Interviewer: The target is the Sigma 54 modulation protein / S30EA ribosomal protein from Rhodobacterales.

Target sequence: MQIQVNTDNFIHGDERVIEVAKAAVLNDLGHMDERLTRIEVHLKDQNAEKHGPDHILCTIEARPRGMDPMSAHHGAADIQAALKGSAKKLRTRLSSVFEKASAHR

Starting nanobody, numbered sequentially along the chain: QLQLVESGGGLVQAGGSMRLSCAASGSISNKDMGWHRQAPGKQRELVAAILKLPIVYDDSVKGRFTISRDNTKNTVYLQMNSLKVEDTAVYYCARISFPGGWLRFYWGQGTQVTVSS

In silico complex, binder last:
């Protein structure tokens, strides 16, 4: 599967951000590598001044082979927590869909 | 490509400790490396990984397992403490690669770890 990381103007997609995104995808989605073609990670700062909690929004979109794309999102106070929450939610959704597909084989 | 050979597996009692080793046929410097495990009837899942910056642990092993590397010996280690019956699996060493953003795994042959109660 291909992994792409996109950020908004207030989150620089530097090496640290990319490595934390790889870690989150690897941890929760890595075992699905053969069943996914693409993972798109989107990071957005909903409040550039950092005055509210959960101002970092992560959305992860997965593209399963032969299926429509699916996504999940999670807001958190920092980039790592937003990534982890989004990846876990997407894992749960993808696992459910893949289990249904395997039951029909 | 890089060949990986796991060793150190076997039978251990619950609460015990075990250290796995992964000998690589070439340099592992600047390579992402990891350990995965596969229990009977389950998918192969990440246990721990050393990436360029972060070290990653599955939540089920945090505080009990430690991944480390010795680049001079081209070897990756997994120290497993406070072992549980649920840790019973075949453990695989992996090189983890992201060529052009594409996730790829290069697996060893695996070593069996059996935790008895």
């Amino acid at each position: 599967m291909q992994i792409q990381v996109n950020t908004d103007n207030f989150i620089h997609g530097d090496e640290r951000v990319i490595e934390v995104a790889k870690a989150a995808v690897l941890n929760d989605l890595g075992h699905m590598d053969e069943r996914l073609t693409r993972i798109e990670v989107h990071l957005k700062d909903q409040n550039a001044e950092k005055h509210g909690p959960d101002h970092i929004l992560c959305t992860i979109e997965a593209r399963p082979r032969g299926m429509d794309p699916m996504s999940a999102h999670h807001g958190a106070a920092d980039i790592q927590a937003a990534l982890k929450g989004s990846a876990k939610k997407l894992r749960t959704r993808l696992s459910s869909v893949f289990e249904k597909a395997s039951a029909h084989r | 490509q890089l060949q990986l050979v796991e060793s150190g597996g076997g039978l251990v009692q619950a609460g015990g400790s075990m250290r796995l080793s992964c000998a690589a046929s070439g340099s592992i410097s600047n390579k992402d490396m990891g350990w995965h495990r596969q229990a009977p009837g389950k998918q192969r899942e990440l246990v721990a990984a050393i990436l360029k910056l972060p070290i990653v642990y599955d939540d089920s092993v945090k505080g009990r397992f430690t991944i480390s590397r010795d680049n001079t010996k081209n070897t990756v280690y997994l120290q497993m403490n406070s072992l549980k019956v649920e840790d019973t699996a075949v453990y695989y060493c992996a090189r983890i690669s992201f060529p052009g953003g594409w996730l790829r795994f290069y697996w060893g042959q695996g070593t069996q770890v059996t935790v008895s109660s």

Designer: All structures and binding effects here are computed predictions, not experimental measurements.

Interviewer: The first swap is G101Y. Gly101, in the binder's CDR3, forms a backbone hydrogen bond with target Ile3. What happens?

Designer: Predicted affinity decreases, and no reliable pose emerges. A bulky ring may not fit where the two backbones meet.

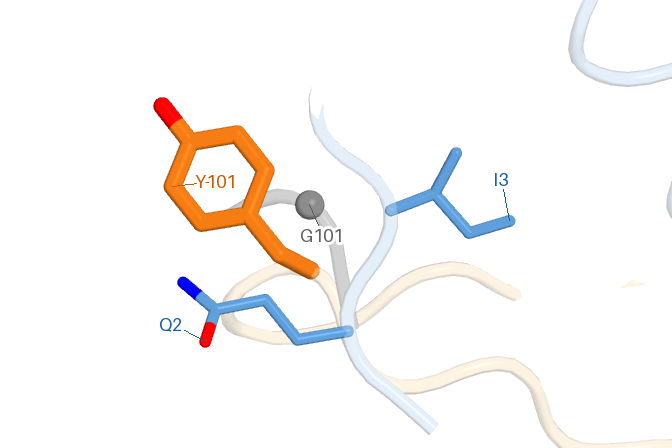
G101Y beside target Gln2 and Ile3, with the old residue gray, the new one orange and target residues blue. Here and below, any dashes link polar atoms that lie close in one sampled model; the description keeps to bonds found in a majority of the models.

Interviewer: What about D58L in CDR2, where the aspartate only grazes target Asn27?

Designer: The mutant underperforms in silico and cannot be placed with confidence. That faint contact does not explain the loss.

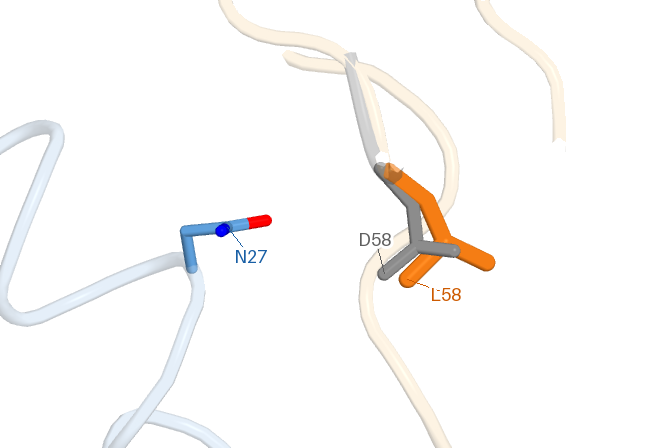
D58L laid onto the earlier pose, near target Asn27.

Interviewer: P54I replaces a CDR2 proline resting against target Glu19.

Designer: Predicted binding is greatly improved, and this becomes the working design. Ile54 reaches target Val20 as well as Glu19, and binder Leu53 gains a backbone hydrogen bond to Glu19, though some packing elsewhere is lost. Isoleucine probably offers the helix more hydrophobic surface while freeing the loop from proline's constraint.

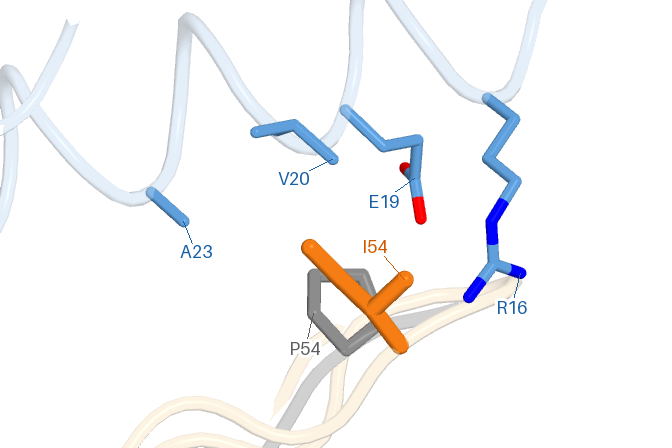
P54I with target Arg16, Glu19, Val20 and Ala23.

Interviewer: And L51F, where the CDR2 leucine touches target Ala23?

Designer: Predicted affinity increases, so the swap is kept. Phe51 covers target Glu19 and Ala23, and binder Ile54 gains a backbone hydrogen bond to Glu19. The broader ring may seat the loop better on the helix.

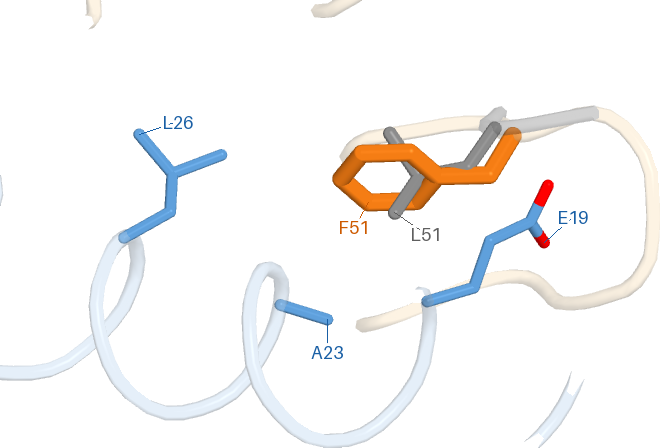
L51F with target Glu19, Ala23 and Leu26.

Interviewer: F105G changes a CDR3 phenylalanine lying against target Leu26.

Designer: The predicted effect is strongly negative. Glycine makes no lasting contact. Binder Trp102 picks up target Leu26 and Gly30, but CDR3's hydrogen bonds to target Gln2 and Ile3 disappear, as does the salt bridge from binder Glu45 to target Arg91. The ring seems to brace the whole loop.

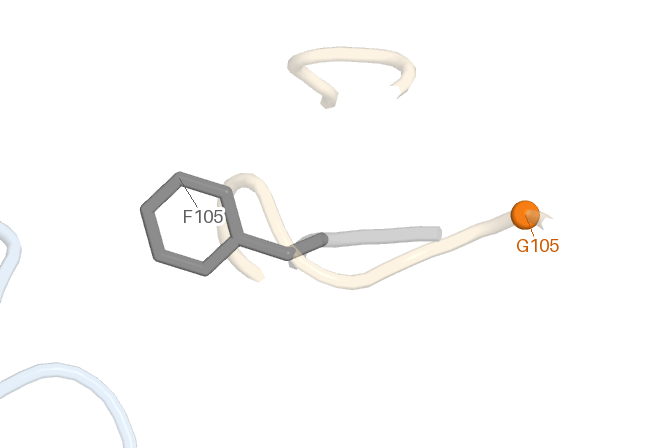
F105G with the old binder laid onto the new pose, and no target residue near enough to draw.

Interviewer: How does P99S fare? This CDR3 proline has no persistent contact with the target.

Designer: Predicted binding is essentially unchanged, and the swap is not kept. Serine also stays clear of the target, which may explain the tolerance, although binder Gly100 loses its hydrogen bond to target Gln2.

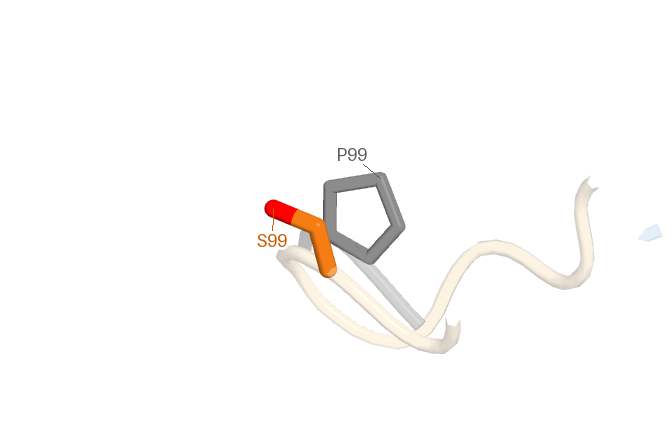
P99S, with no target residue within drawing distance.

Interviewer: Take L103R. This CDR3 leucine pairs its backbone with target Met1 and nestles against Met1, Leu26 and Asp33.

Designer: The mutant is far inferior by the score. Arginine retains the backbone bond, touches target Ile3 and Leu26, and even forms a salt bridge with Asp33, but binder Ile96 loses Leu26. Putting a charge in this largely hydrophobic patch probably costs more than the bridge returns.

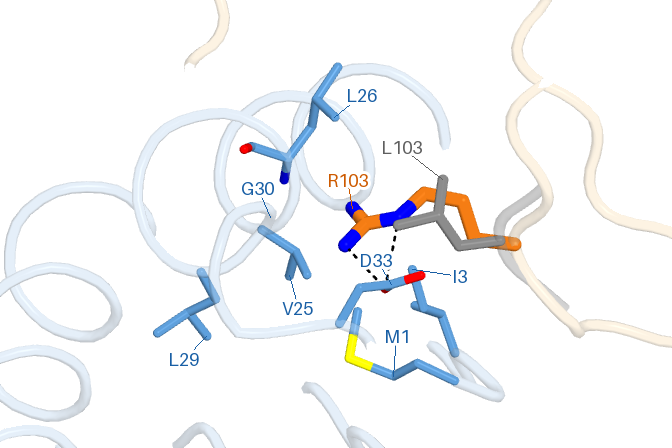
L103R with target Met1, Ile3, Leu26 and Asp33.

Interviewer: In K52N, the CDR2 lysine lies against target Glu15, forms a salt bridge with it, and has a backbone hydrogen bond to Glu19.

Designer: The predicted effect is about neutral, so lysine stays. Asparagine keeps the backbone bond and hydrogen-bonds to Glu15, apparently an adequate substitute for the charge pair.

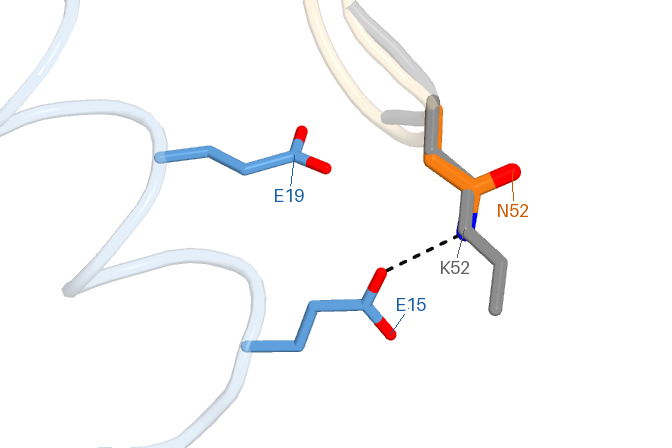
K52N with target Glu15 and Glu19.

Interviewer: What does L103F do to the leucine's site among target Met1, Leu26 and Asp33?

Designer: Predicted affinity decreases sharply. The ring contacts target Met1, Ile3, Lys22 and Leu26, but the backbone bonds to Met1 and Gln2 go, along with binder Ile96's contact with Leu26. The site seems to need leucine's shape as well as its hydrophobicity.

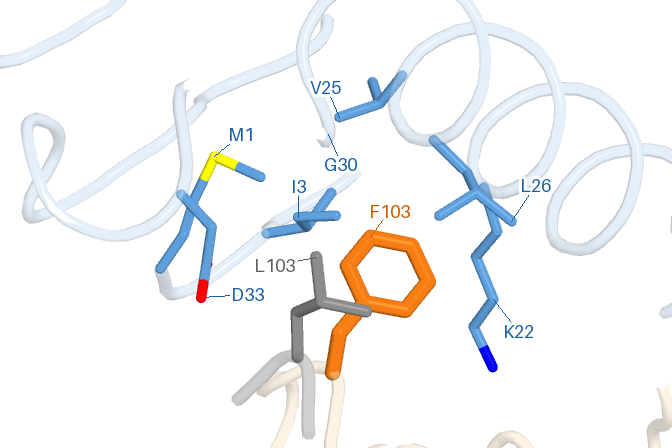
L103F with target Met1, Ile3, Lys22 and Leu26.

Interviewer: Now F51M, Y57D and G101S together. Binder Phe51 covers target Glu19 and Ala23, Tyr57 brushes target Asn27, and Gly101 bonds to target Ile3.

Designer: The mutant performs about equally in silico and is not adopted. Met51 and Ser101 preserve their positions' contacts, while Asp57 holds none. Methionine and a small serine look tolerable, though opposing effects could be cancelling.

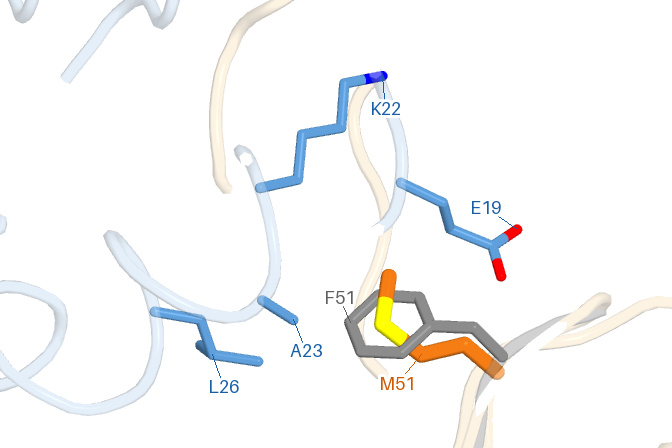
F51M with target Glu19, Lys22, Ala23 and Leu26.

Interviewer: And Y57R, F98R and G101S? Binder Tyr57 skims target Asn27, Phe98 leans on target Ile3 and Lys22, and Gly101 pairs with that same Ile3.

Designer: Predicted binding is greatly reduced. Ser101 keeps its bond, Arg57 finds no stable partner, and Arg98 trades packing for a backbone hydrogen bond to Lys22. Binder Asp59 also loses its salt bridge to target Lys88. Losing the Phe98 ring is a plausible cause, but it is not isolated.

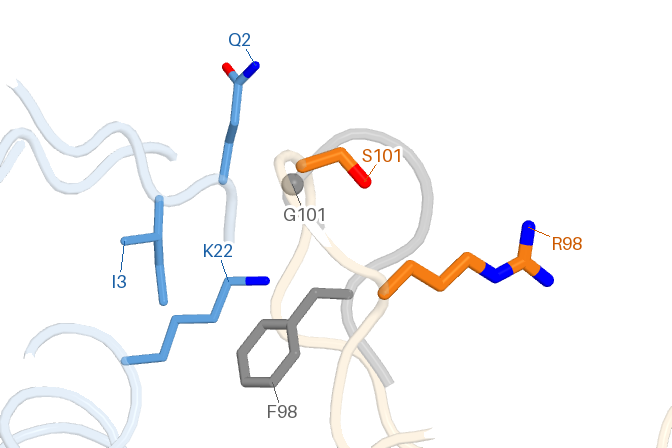
G101S and F98R with target Gln2, Ile3 and Lys22.

Interviewer: L53M alters a CDR2 leucine lying across target Glu15, Arg16 and Glu19, with backbone bonds to the latter two.

Designer: Predicted affinity stays about level, and leucine remains. Methionine reproduces those contacts, presumably because it is similarly sized and nonpolar.

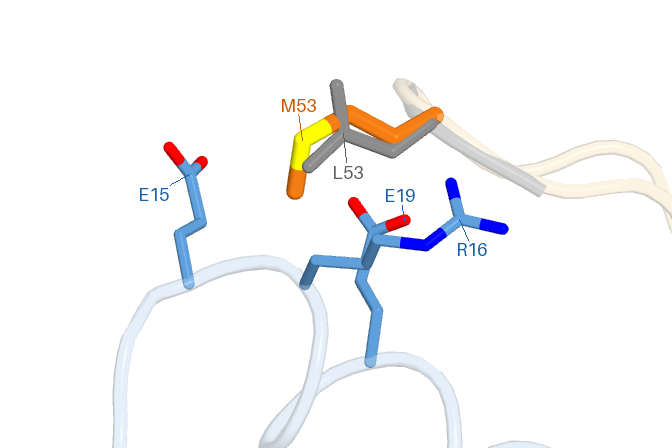
L53M with target Glu15, Arg16 and Glu19.

Interviewer: Consider I54Q, Y57T and L103D. Binder Ile54 contacts target Arg16, Glu19 and Val20; Tyr57 grazes target Asn27; and Leu103 meets target Met1, Leu26 and Asp33.

Designer: This mutant underperforms badly in silico. The pose shifts, and the salt bridges to target Lys88 and Arg91 break. Gln54 hydrogen-bonds to Arg16 and Glu19 but leaves Val20, while Thr57 and Asp103 hold no contact. Charge at binder position 103 is again a suspect, though the swaps cannot be separated.

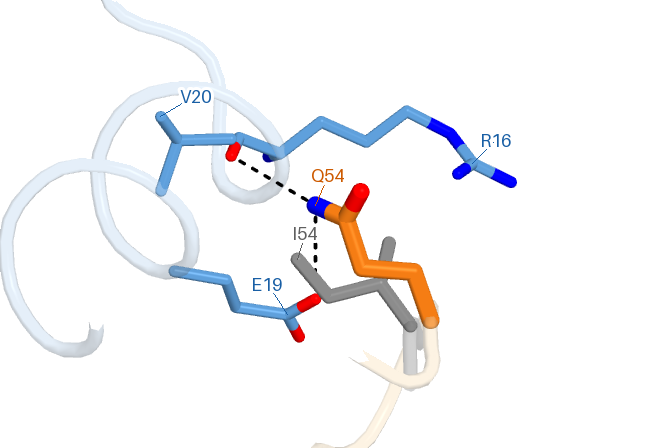
I54Q with target Arg16, Glu19 and Val20, the old binder laid onto the new pose.

Interviewer: What of L53D, V56A and Y57F? Binder Leu53 spans target Glu15, Arg16 and Glu19, Val56 touches target Ala23, and Tyr57 brushes target Asn27.

Designer: The predicted effect is strongly negative, with no dependable pose. The two glutamates may repel aspartate, and alanine offers less packing, but neither explanation is isolated.

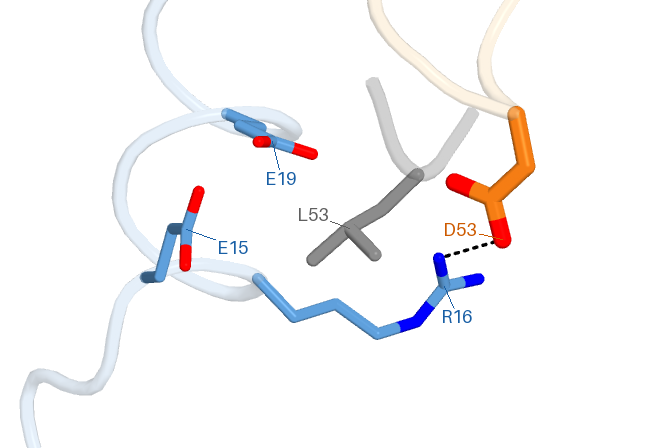
L53D with target Glu15, Arg16 and Glu19.

Interviewer: Next come L53I, D58K and G100N. Binder Leu53 covers that same helical stretch, Asp58 skims target Asn27, and Gly100 has a backbone bond to target Gln2.

Designer: The mutant is inferior by the score. Most contacts persist, but Ile53 lacks the backbone bond to target Arg16, and binder Glu45 loses its bridge to target Arg91. Either loss could contribute.

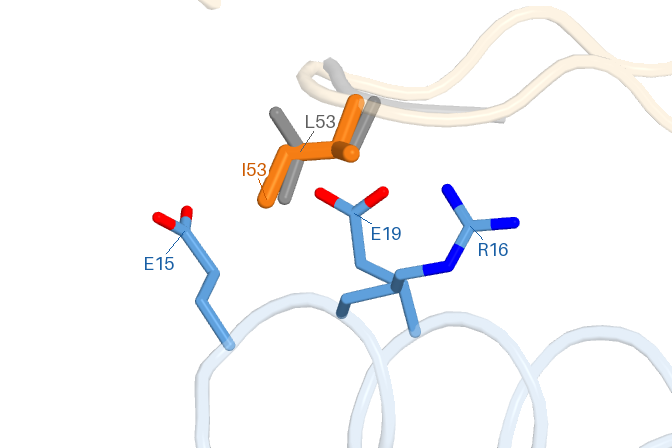
L53I with target Glu15, Arg16 and Glu19.

Interviewer: And D58H alone, at the aspartate that just reaches target Asn27?

Designer: Predicted binding is reduced. Histidine touches Asn27 just as lightly, while binder Glu45's bridge to target Arg91 and binder Ile54's bond to target Glu19 disappear. The aspartate may support the binding geometry indirectly.

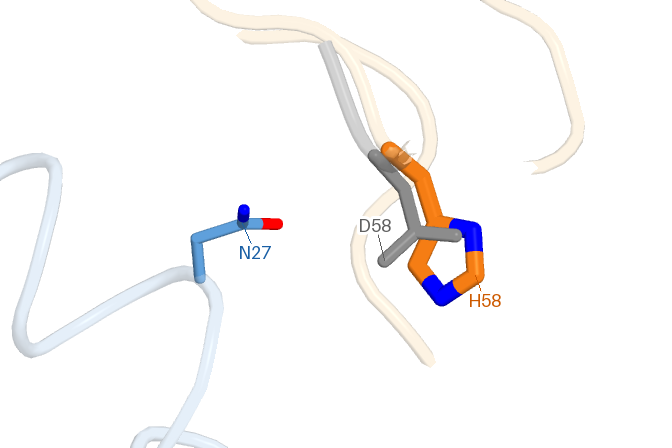
D58H with target Asn27.

Interviewer: F51N replaces the CDR2 ring over target Glu19 and Ala23.

Designer: Predicted affinity decreases steeply, and the binder's placement becomes uncertain. Asparagine is probably too small and polar for a site that accommodates leucine, methionine and phenylalanine.

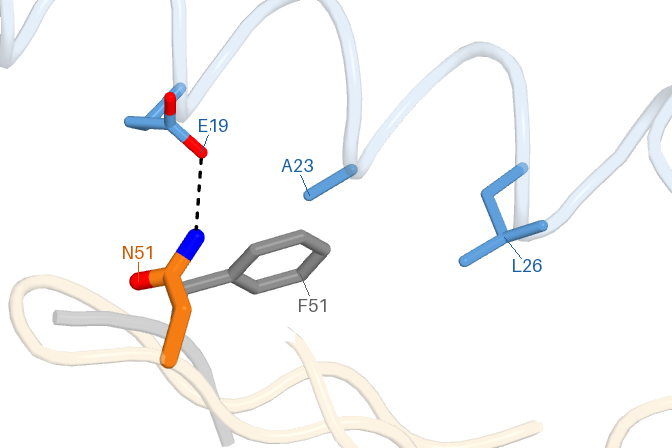
F51N with target Glu19, Ala23 and Leu26.

Interviewer: How about L53I, I54G and W102L? Binder Leu53 and Ile54 together cover target Glu15, Arg16, Glu19 and Val20, while Trp102 rests on target Met1 and Gln2.

Designer: The mutant is far inferior by the score and yields no trustworthy pose. Glycine may remove packing and loosen CDR2, though the other swaps could share the blame.

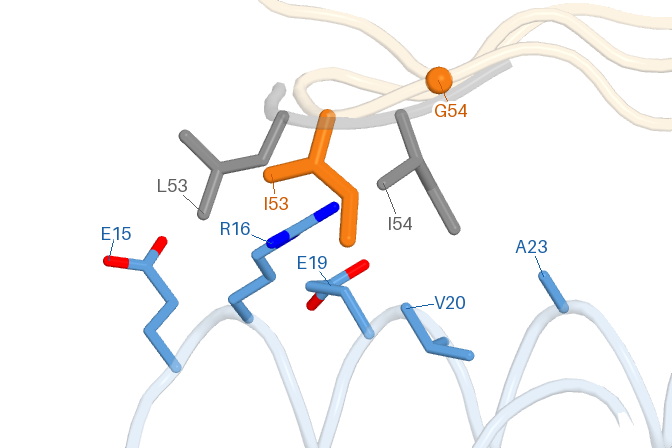
L53I and I54G with target Glu15, Arg16, Glu19, Val20 and Ala23.

Interviewer: And D32E, P99S and W102I? Binder Asp32 in CDR1 sits near the like-charged target Glu19, Pro99 has no lasting contact, and Trp102 lies on target Met1 and Gln2.

Designer: This mutant outperforms the working design in silico and replaces it. Glu32 remains near Glu19, Ser99 stays free, and Ile102 only grazes Met1 and Gln2. Meanwhile, binder Phe51 gains target Lys22 and Leu26, and binder Leu103 gains target Ile3. The loops may settle more snugly, but no single swap can be credited.

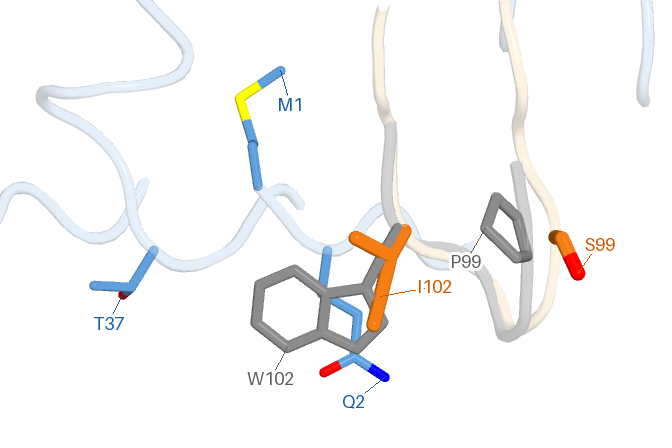
W102I and P99S with target Met1, Gln2 and Thr37.

Interviewer: Which design is best overall?

Designer: That one, carrying D32E, L51F, P54I, P99S and W102I. Its predicted binding is greatly improved over the start, and its interface is modelled with confidence.

Final sequence: QLQLVESGGGLVQAGGSMRLSCAASGSISNKEMGWHRQAPGKQRELVAAIFKLIIVYDDSVKGRFTISRDNTKNTVYLQMNSLKVEDTAVYYCARISFSGGILRFYWGQGTQVTVSS

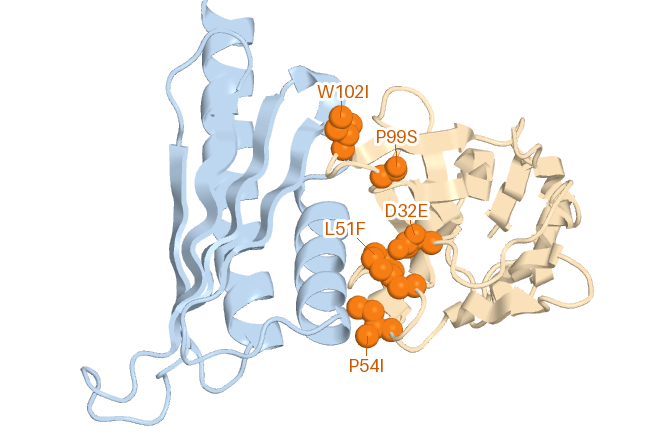
The final complex, with the target pale blue, the binder pale orange and side chains that differ from the start as orange spheres.

Interviewer: So what does this target want from a binder?

Designer: The predictions favor substantial hydrophobic side chains in CDR2 against the target helix from Glu15 to Leu26: phenylalanine at 51, leucine or methionine at 53, and isoleucine at 54. Binder position 52 can engage target Glu15 with either lysine or asparagine.

In CDR3, they favor Leu103 and Phe105 against target Leu26, probably Phe98 too, and a small residue at 101, preserving the backbone pairing with target Met1 and Ile3. Binder Asp58 is best retained despite its faint contact, and the favored poses keep the framework salt bridges from Glu45 to target Arg91 and from Asp59 to target Lys84 and Lys88.

They disfavor a small polar residue at binder position 51, a bulky ring at 101, charge or an aromatic ring at 103, and removal of the side chain at 105.